Shaping a nanobody interface against ImpA/BimE

The target is ImpA/BimE, a type VI secretion system protein from the Pseudomonas syringae group, and the sequence used here may represent one domain of it. The site combines loops and helical segments and offers both nonpolar and charged side chains.

Target sequence: MASKDKLSIRYLDLARHPVATGDYAGEDIRFSTAFEALERELGGAQAILGEVNVDWLRIREGCEHILSNQSKDLRVASWLAWALYECESVNGLSAGLGLIHYVCKEHWLLFHPKKLRTRSAAMQWLLLKLDNALGEDISITHQLPEFQQLLRQLDGLDEIFNLYL

Starting nanobody (VHH) sequence: DVQLVESGGGLVQAGGSLRLSCAASGFTFSDYPMYWGRQAPGKGREWVSGIYDDGSDIYYASSVKGRFTISRDNAKNTLYLQMNNLKPEDTALYYCATAVPRPDNPGVYEAYWGQGTQVTVSS

The predicted pose of the binder on its target:
Amino acid sequence: MASKDKLSIRYLDLARHPVATGDYAGEDIRFSTAFEALERELGGAQAILGEVNVDWLRIREGCEHILSNQSKDLRVASWLAWALYECESVNGLSAGLGLIHYVCKEHWLLFHPKKLRTRSAAMQWLLLKLDNALGEDISITHQLPEFQQLLRQLDGLDEIFNLYL
Amino acid sequence: DVQLVESGGGLVQAGGSLRLSCAASGFTFSDYPMYWGRQAPGKGREWVSGIYDDGSDIYYASSVKGRFTISRDNAKNTLYLQMNNLKPEDTALYYCATAVPRPDNPGVYEAYWGQGTQVTVSS
Repeated sequence: MASKDKLSIRYLDLARHPVATGDYAGEDIRFSTAFEALERELGGAQAILGEVNVDWLRIREGCEHILSNQSKDLRVASWLAWALYECESVNGLSAGLGLIHYVCKEHWLLFHPKKLRTRSAAMQWLLLKLDNALGEDISITHQLPEFQQLLRQLDGLDEIFNLYL
Repeated sequence: DVQLVESGGGLVQAGGSLRLSCAASGFTFSDYPMYWGRQAPGKGREWVSGIYDDGSDIYYASSVKGRFTISRDNAKNTLYLQMNNLKPEDTALYYCATAVPRPDNPGVYEAYWGQGTQVTVSS
């Protein structure tokens, strides 16, 4: 099985698996220690230094743990998708977008956060990161089939969130 | 027991209008967001619109924005969808939905939906 297919299956399985028996989405973990630690690392406190010292593998693993065991949270899923881009390039990003799309389509009523404006803000954060990277990463052009898939995934999310893409 | 009952569907010509209603019971309607979804024949489900508990946070799918208006009357426990300038592609079973805490485990939300009301838009 190709590396891309393995990543896609892994993160689709993560999206499908409830955090606990009979409880798909868990609780809103916005103020949990784990969420706040990831949020601080991603740049609330690091705005001046940028992302130079972010350990994207640690971010990826922290997000996976939250989504698997604590909460299906779109903010965390958005951070995971970007961490997957940093770790696995276009194939990782595509797997992360697939997870997000599944959760939004299949579990819209249950996932966190509940407020639409907060959901849209999480997606906007990811889209701004992607806009900068796609403009700067010439290697994405050479992976045209994956790029076409990303565009379809983003169009699908735009339908759901009414984002300015 | 949570119940959601839709009404107001029917056959209408393209360019026409319909108003859907969803009568809700079995939970504190005013405390929870409400949503409209639809499913066209042979297609997957899609979310159409959503409205938060006090009406202040409203969502529309891009395909219906500007044509559909969601509203709620919390005193009557009723959700509405005003559909204007209807198109043949709006033909679908329309259903309302919500998620509310389980009575036996209030930390866990459970999804509920109605049986739906058919909207058919002819060319």

Residues are numbered sequentially along each chain, without an antibody numbering scheme. All structures and outcomes come from comparing computed predictions, and none is measured. Each round changes the best binder so far, called the reference.

Round 1 makes the change Ala99Glu in CDR3, where the alanine rests against target Leu109. With Ala99Glu in place, the target is predicted to be engaged less well than by the reference. The variant has no reliable placement, probably because a charged side chain is costly to bury against leucine. Ala99 stays.

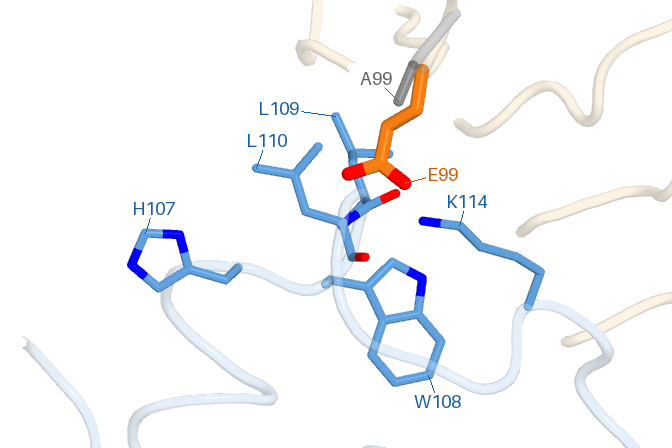
Ala99Glu is shown near target Trp108, Leu109 and Leu110, with the old side chain gray, the new one orange and target residues blue. Dashes in these pictures mark polar contacts in a single prediction; the discussion ignores those that don't recur across predictions.

Round 2 tests Tyr35Glu in CDR1, replacing a ring that lies against target Trp108 and Leu109. Under this change, predicted affinity moves downward, and the binding geometry becomes uncertain. Glutamate presumably cannot cover these nonpolar residues as an aromatic ring does, and Tyr35 is kept.

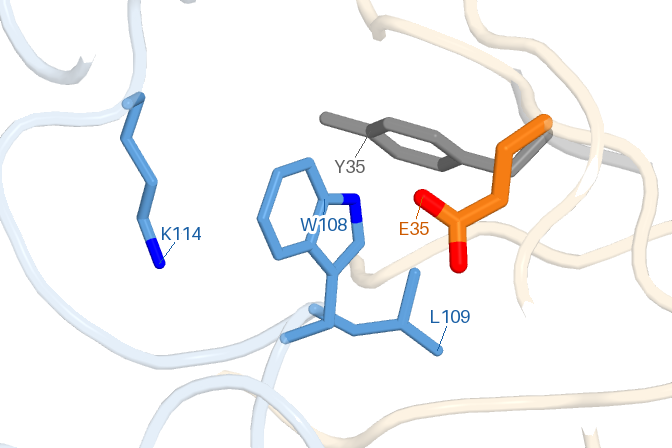
Tyr35Glu is shown with target Trp108, Leu109 and Lys114.

Round 3 pairs Pro33Val in CDR1 with Gly107Asn in CDR3. The proline has no consistent contact, and the glycine grazes target Glu27. The predicted effect on binding is favorable, and the pair enters the reference. Neither position alters its contacts appreciably, but binder Tyr52 takes over from binder Asp57 in touching target Leu116 and hydrogen bonding to its backbone. The benefit may be indirect, and neither change can be credited alone.

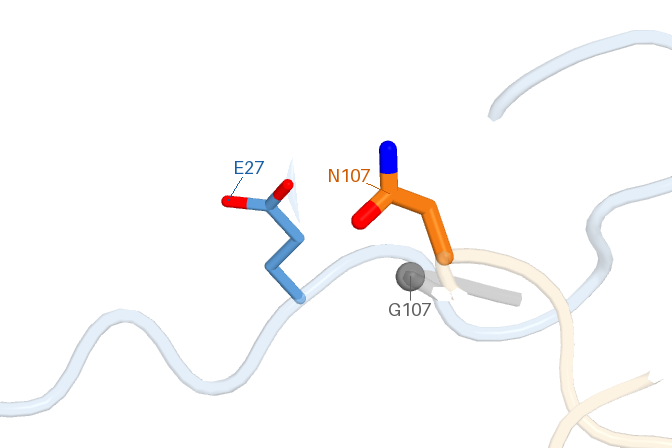
Gly107Asn is shown beside target Glu27.

Round 4 introduces Asp57Glu in CDR2, where the aspartate lies against target Arg117 and forms a salt bridge with it. The computed binding call is essentially no change. Glutamate makes the same contacts, suggesting that the charge pair tolerates an extra methylene group. The reference keeps Asp57.

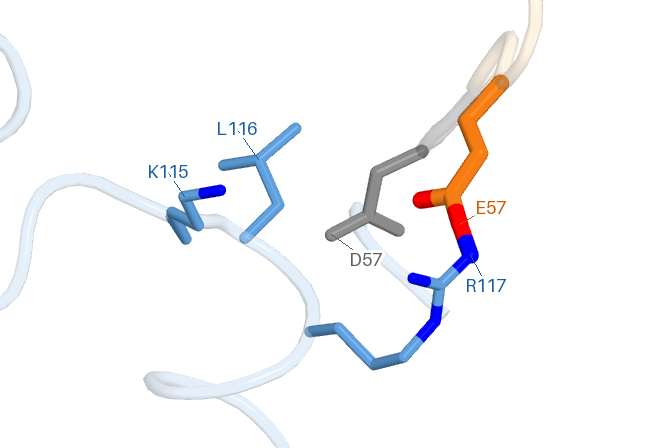
Asp57Glu is shown with target Lys115, Leu116 and Arg117.

Round 5 tests Ala97Leu, at another CDR3 alanine touching target Leu109. With leucine in place, modelled engagement is far worse than that of the reference. No dependable complex emerges, plausibly because the larger side chain claims space that the target's leucine needs. The change is dropped.

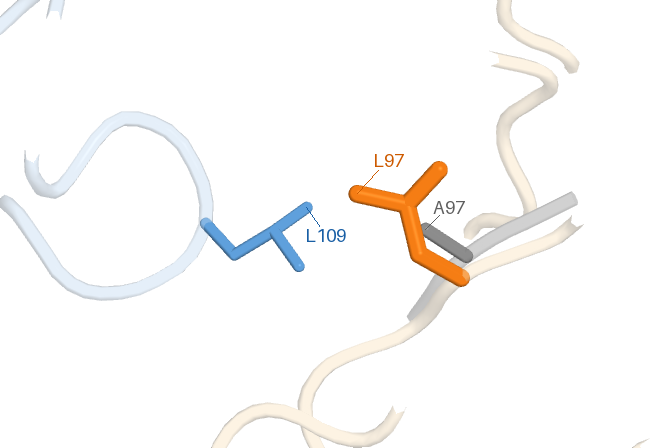
Ala97Leu is shown beside target Leu109.

Round 6 makes Val108His in CDR3, where the valine leans on target Asp23. Expected affinity moves sharply downward, so Val108 stays. The variant cannot be placed with confidence. Although histidine can pair with a carboxylate, its wider ring may fit this target loop poorly.

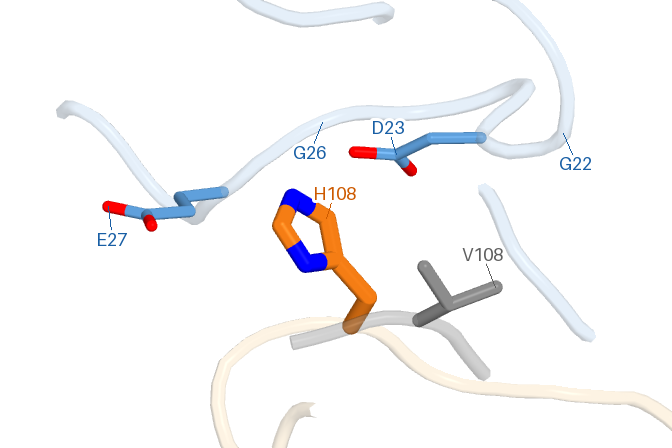
Val108His is shown with target Gly22, Asp23, Gly26 and Glu27.

Round 7 tries Ala97Val, again replacing a methyl group that meets target Leu109. The prediction is strongly unfavorable, with no settled binding arrangement, and Ala97 remains. Valine and leucine are both nonpolar and both fare badly, which points to size as the limit here.

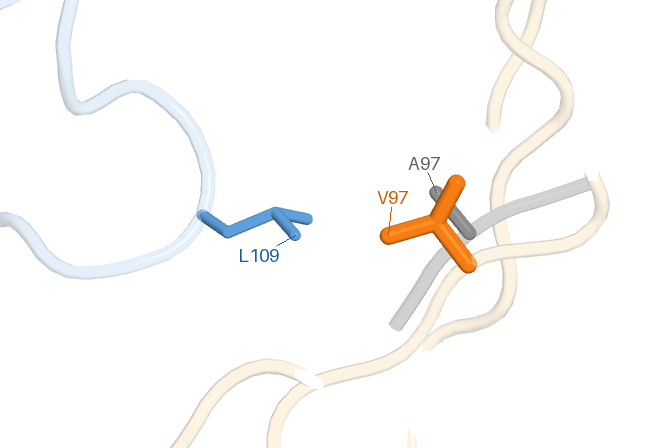
Ala97Val is shown beside target Leu109.

Round 8 combines Tyr59Phe in CDR2 with Arg102Pro in CDR3. In the reference, the tyrosine contacts target Leu116 and the arginine has no lasting partner on the target. The computed binding call is a gain, and both changes are carried forward. The binder shifts, leaving Phe59 just brushing target Leu116, while Pro102 makes no regular contact. Binder Asp57 recovers from Tyr52 the contact and backbone hydrogen bond with target Leu116, and the backbone of binder Ser56 hydrogen bonds to target Arg117. Losing the hydroxyl or stiffening CDR3 could permit this reseating, but the round does not separate the two.

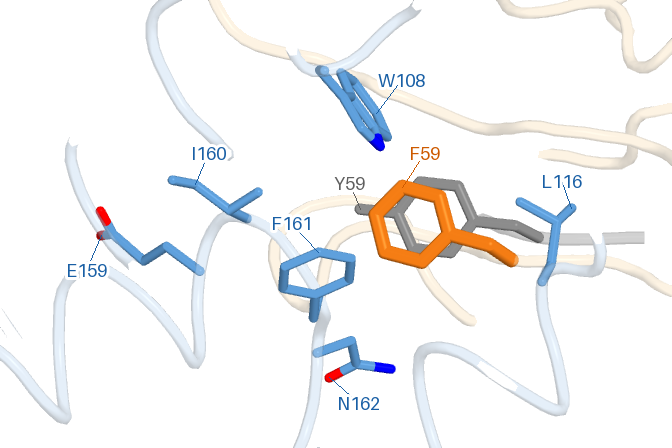
Tyr59Phe is shown with target Trp108, Leu116 and Glu159 through Asn162.

Round 9 applies Phe59Tyr alone, returning the hydroxyl to the ring that skims target Leu116. With tyrosine in place, the target is predicted to be engaged far less well, and the binder's position becomes uncertain. Phe59 is kept, and it evidently matters when Pro102 is present. The hydroxyl may suit the shifted arrangement poorly, although earlier designs accommodate it.

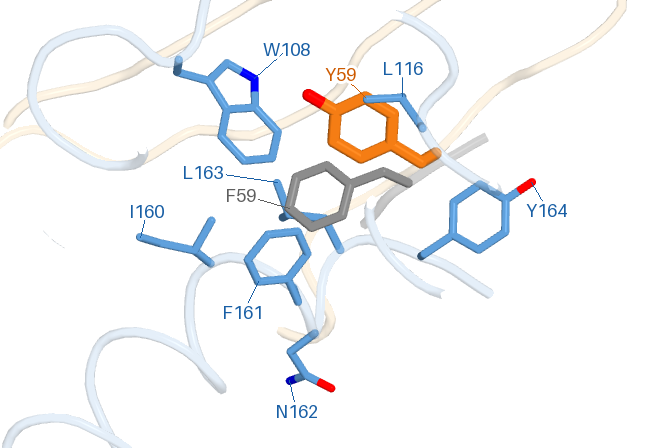
Phe59Tyr is shown with target Trp108, Leu116 and Ile160 through Tyr164.

Round 10 joins Val33Leu with Ala111Asp. The valine lightly touches target Lys114 and Leu116, and the CDR3 alanine sits against target Leu109. Under these changes, computed affinity falls steeply, and neither is retained. No trustworthy geometry is available. A carboxylate beside the target's leucine is a likely cause, as in round 1, but added bulk at binder position 33 could contribute.

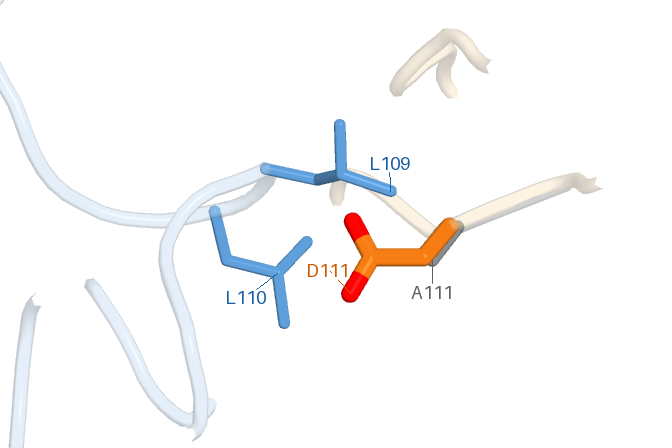
Ala111Asp is shown with target Leu109 and Leu110.

Round 11 tests Ala111Trp with Tyr112Leu. The alanine meets target Leu109, whereas the neighboring tyrosine has no persistent target contact. The modelled effect on binding is strongly unfavorable, and the pair is set aside. The complex is poorly defined, so the cause remains open: tryptophan may crowd the interface, or losing the tyrosine may unsettle CDR3.

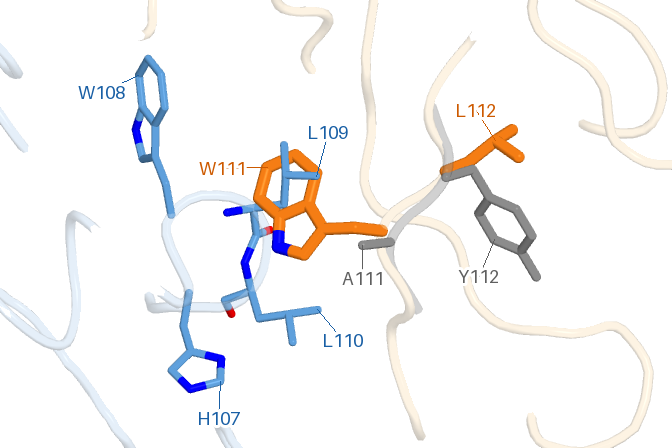
Ala111Trp and Tyr112Leu are shown with target His107 through Leu110.

Round 12 makes Asp57Phe. The aspartate now touches target Leu116 and Arg117, hydrogen bonds to both backbones and forms a salt bridge with the arginine. The predicted binding call is a large loss, with no credible placement, and Asp57 stays. Phenylalanine can supply none of those polar interactions. Since glutamate is tolerated in round 4, negative charge appears to be the useful property.

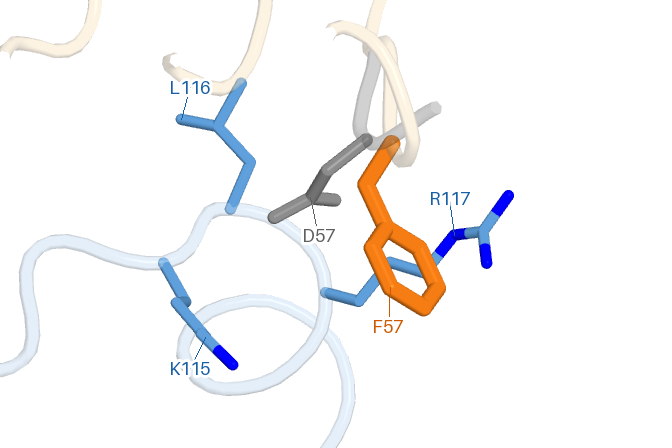
Asp57Phe is shown with target Lys115, Leu116 and Arg117.

Round 13 pairs Ser56Gly in CDR2 with Tyr109Phe in CDR3. The serine's backbone hydrogen bonds to target Arg117, and the tyrosine lies along target Lys114. With both in place, predicted engagement is far worse, so the reference stands. The variant has no clear binding mode, and the old contacts do not explain why, since both backbone and ring remain. Greater loop flexibility or the loss of either hydroxyl could be responsible.

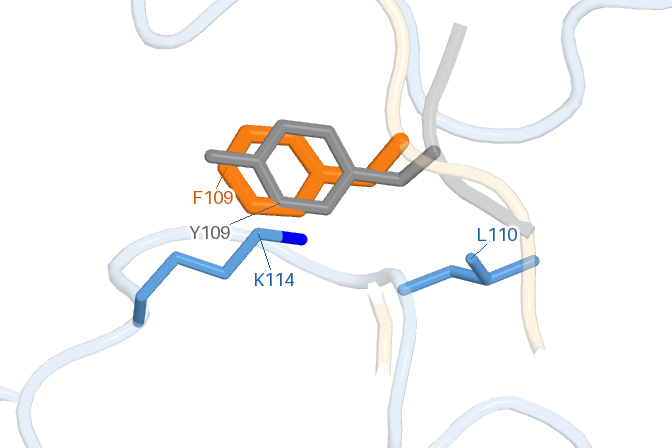
Tyr109Phe is shown with target Leu110 and Lys114.

Round 14 introduces Tyr52Asp in CDR2, where the ring rests on target Lys115. Under this change, predicted affinity moves upward, and the variant becomes the reference. Asp52 forms a salt bridge with that lysine, touches target Leu116 and hydrogen bonds to its backbone. Binder Asp53 also pairs with the lysine, and binder Phe59 reaches target Leu163 and Tyr164. Meanwhile, binder Ser56 loses its hydrogen bond and binder Asp57 releases target Leu116. Matching the lysine's charge probably outweighs these losses.

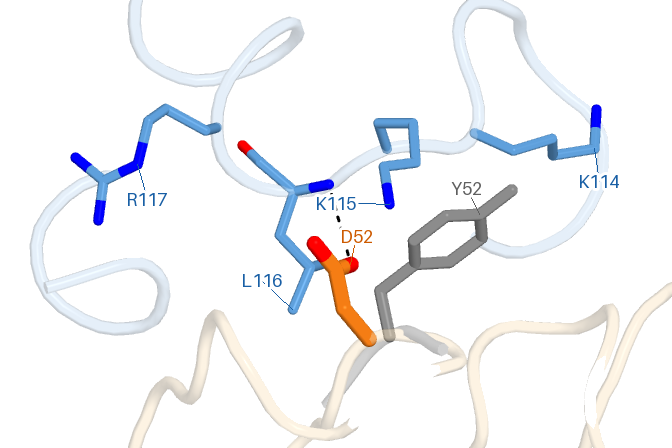
Tyr52Asp is shown with target Lys114 through Arg117.

Round 15 combines Phe59Val with Thr98Ile. The phenylalanine contacts target Leu116, Leu163 and Tyr164, and the CDR3 threonine only grazes target Leu109. The computed binding call is roughly no change, and the pair is not adopted. Both new side chains keep the same partners. Binder Trp47 gains contact with target Leu163 and binder Asp57 with target Leu116, while binder Asp52 loses its hydrogen bond to the target backbone. These differences may offset one another.

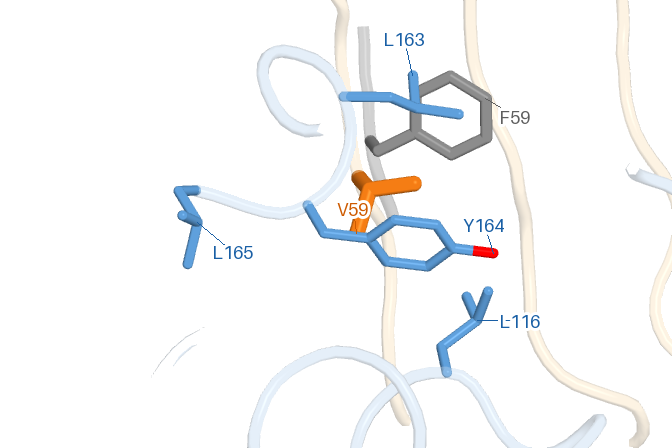
Phe59Val is shown with target Leu116, Leu163, Tyr164 and Leu165.

The best design overall comes from round 14 and carries Pro33Val, Tyr52Asp, Tyr59Phe, Arg102Pro and Gly107Asn. Its predicted binding is far better than that of the start, and its interface is modelled with confidence.

Final sequence: DVQLVESGGGLVQAGGSLRLSCAASGFTFSDYVMYWGRQAPGKGREWVSGIDDDGSDIFYASSVKGRFTISRDNAKNTLYLQMNNLKPEDTALYYCATAVPPPDNPNVYEAYWGQGTQVTVSS

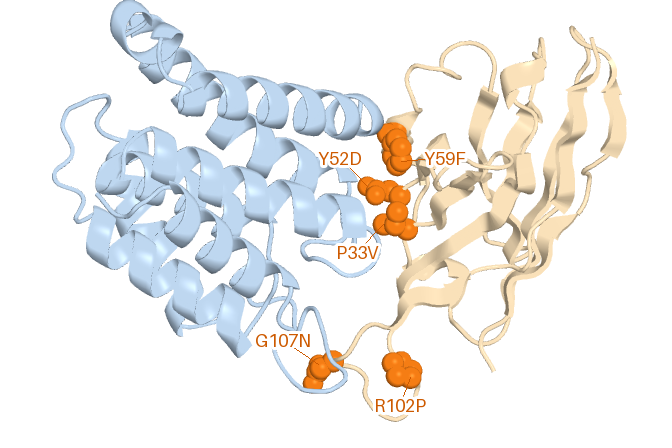
The final complex is shown with the target pale blue, the binder pale orange and side chains that differ from the start as orange spheres.

Against this target, the predictions favor a close, uncharged fit around its Trp108 and Leu109. The binder supplies this with aromatic Tyr35, Trp47 and Trp113 and small Ala97, Ala99 and Ala111. They also favor acidic CDR2 side chains, with Asp52 and Asp53 facing target Lys115 and either aspartate or glutamate at position 57 facing target Arg117. Binder position 59 does best with a nonpolar side chain against target Leu116, Leu163 and Tyr164. Phenylalanine serves, as does valine when accompanied by Ile98.

The predictions argue against glutamate at binder positions 35 and 99, extra bulk at 97, phenylalanine at 57, histidine at 108, and tyrosine at 59 once Pro102 is present. They also favor keeping binder Ser56, Tyr109 and Ala111, although that evidence comes only from paired changes.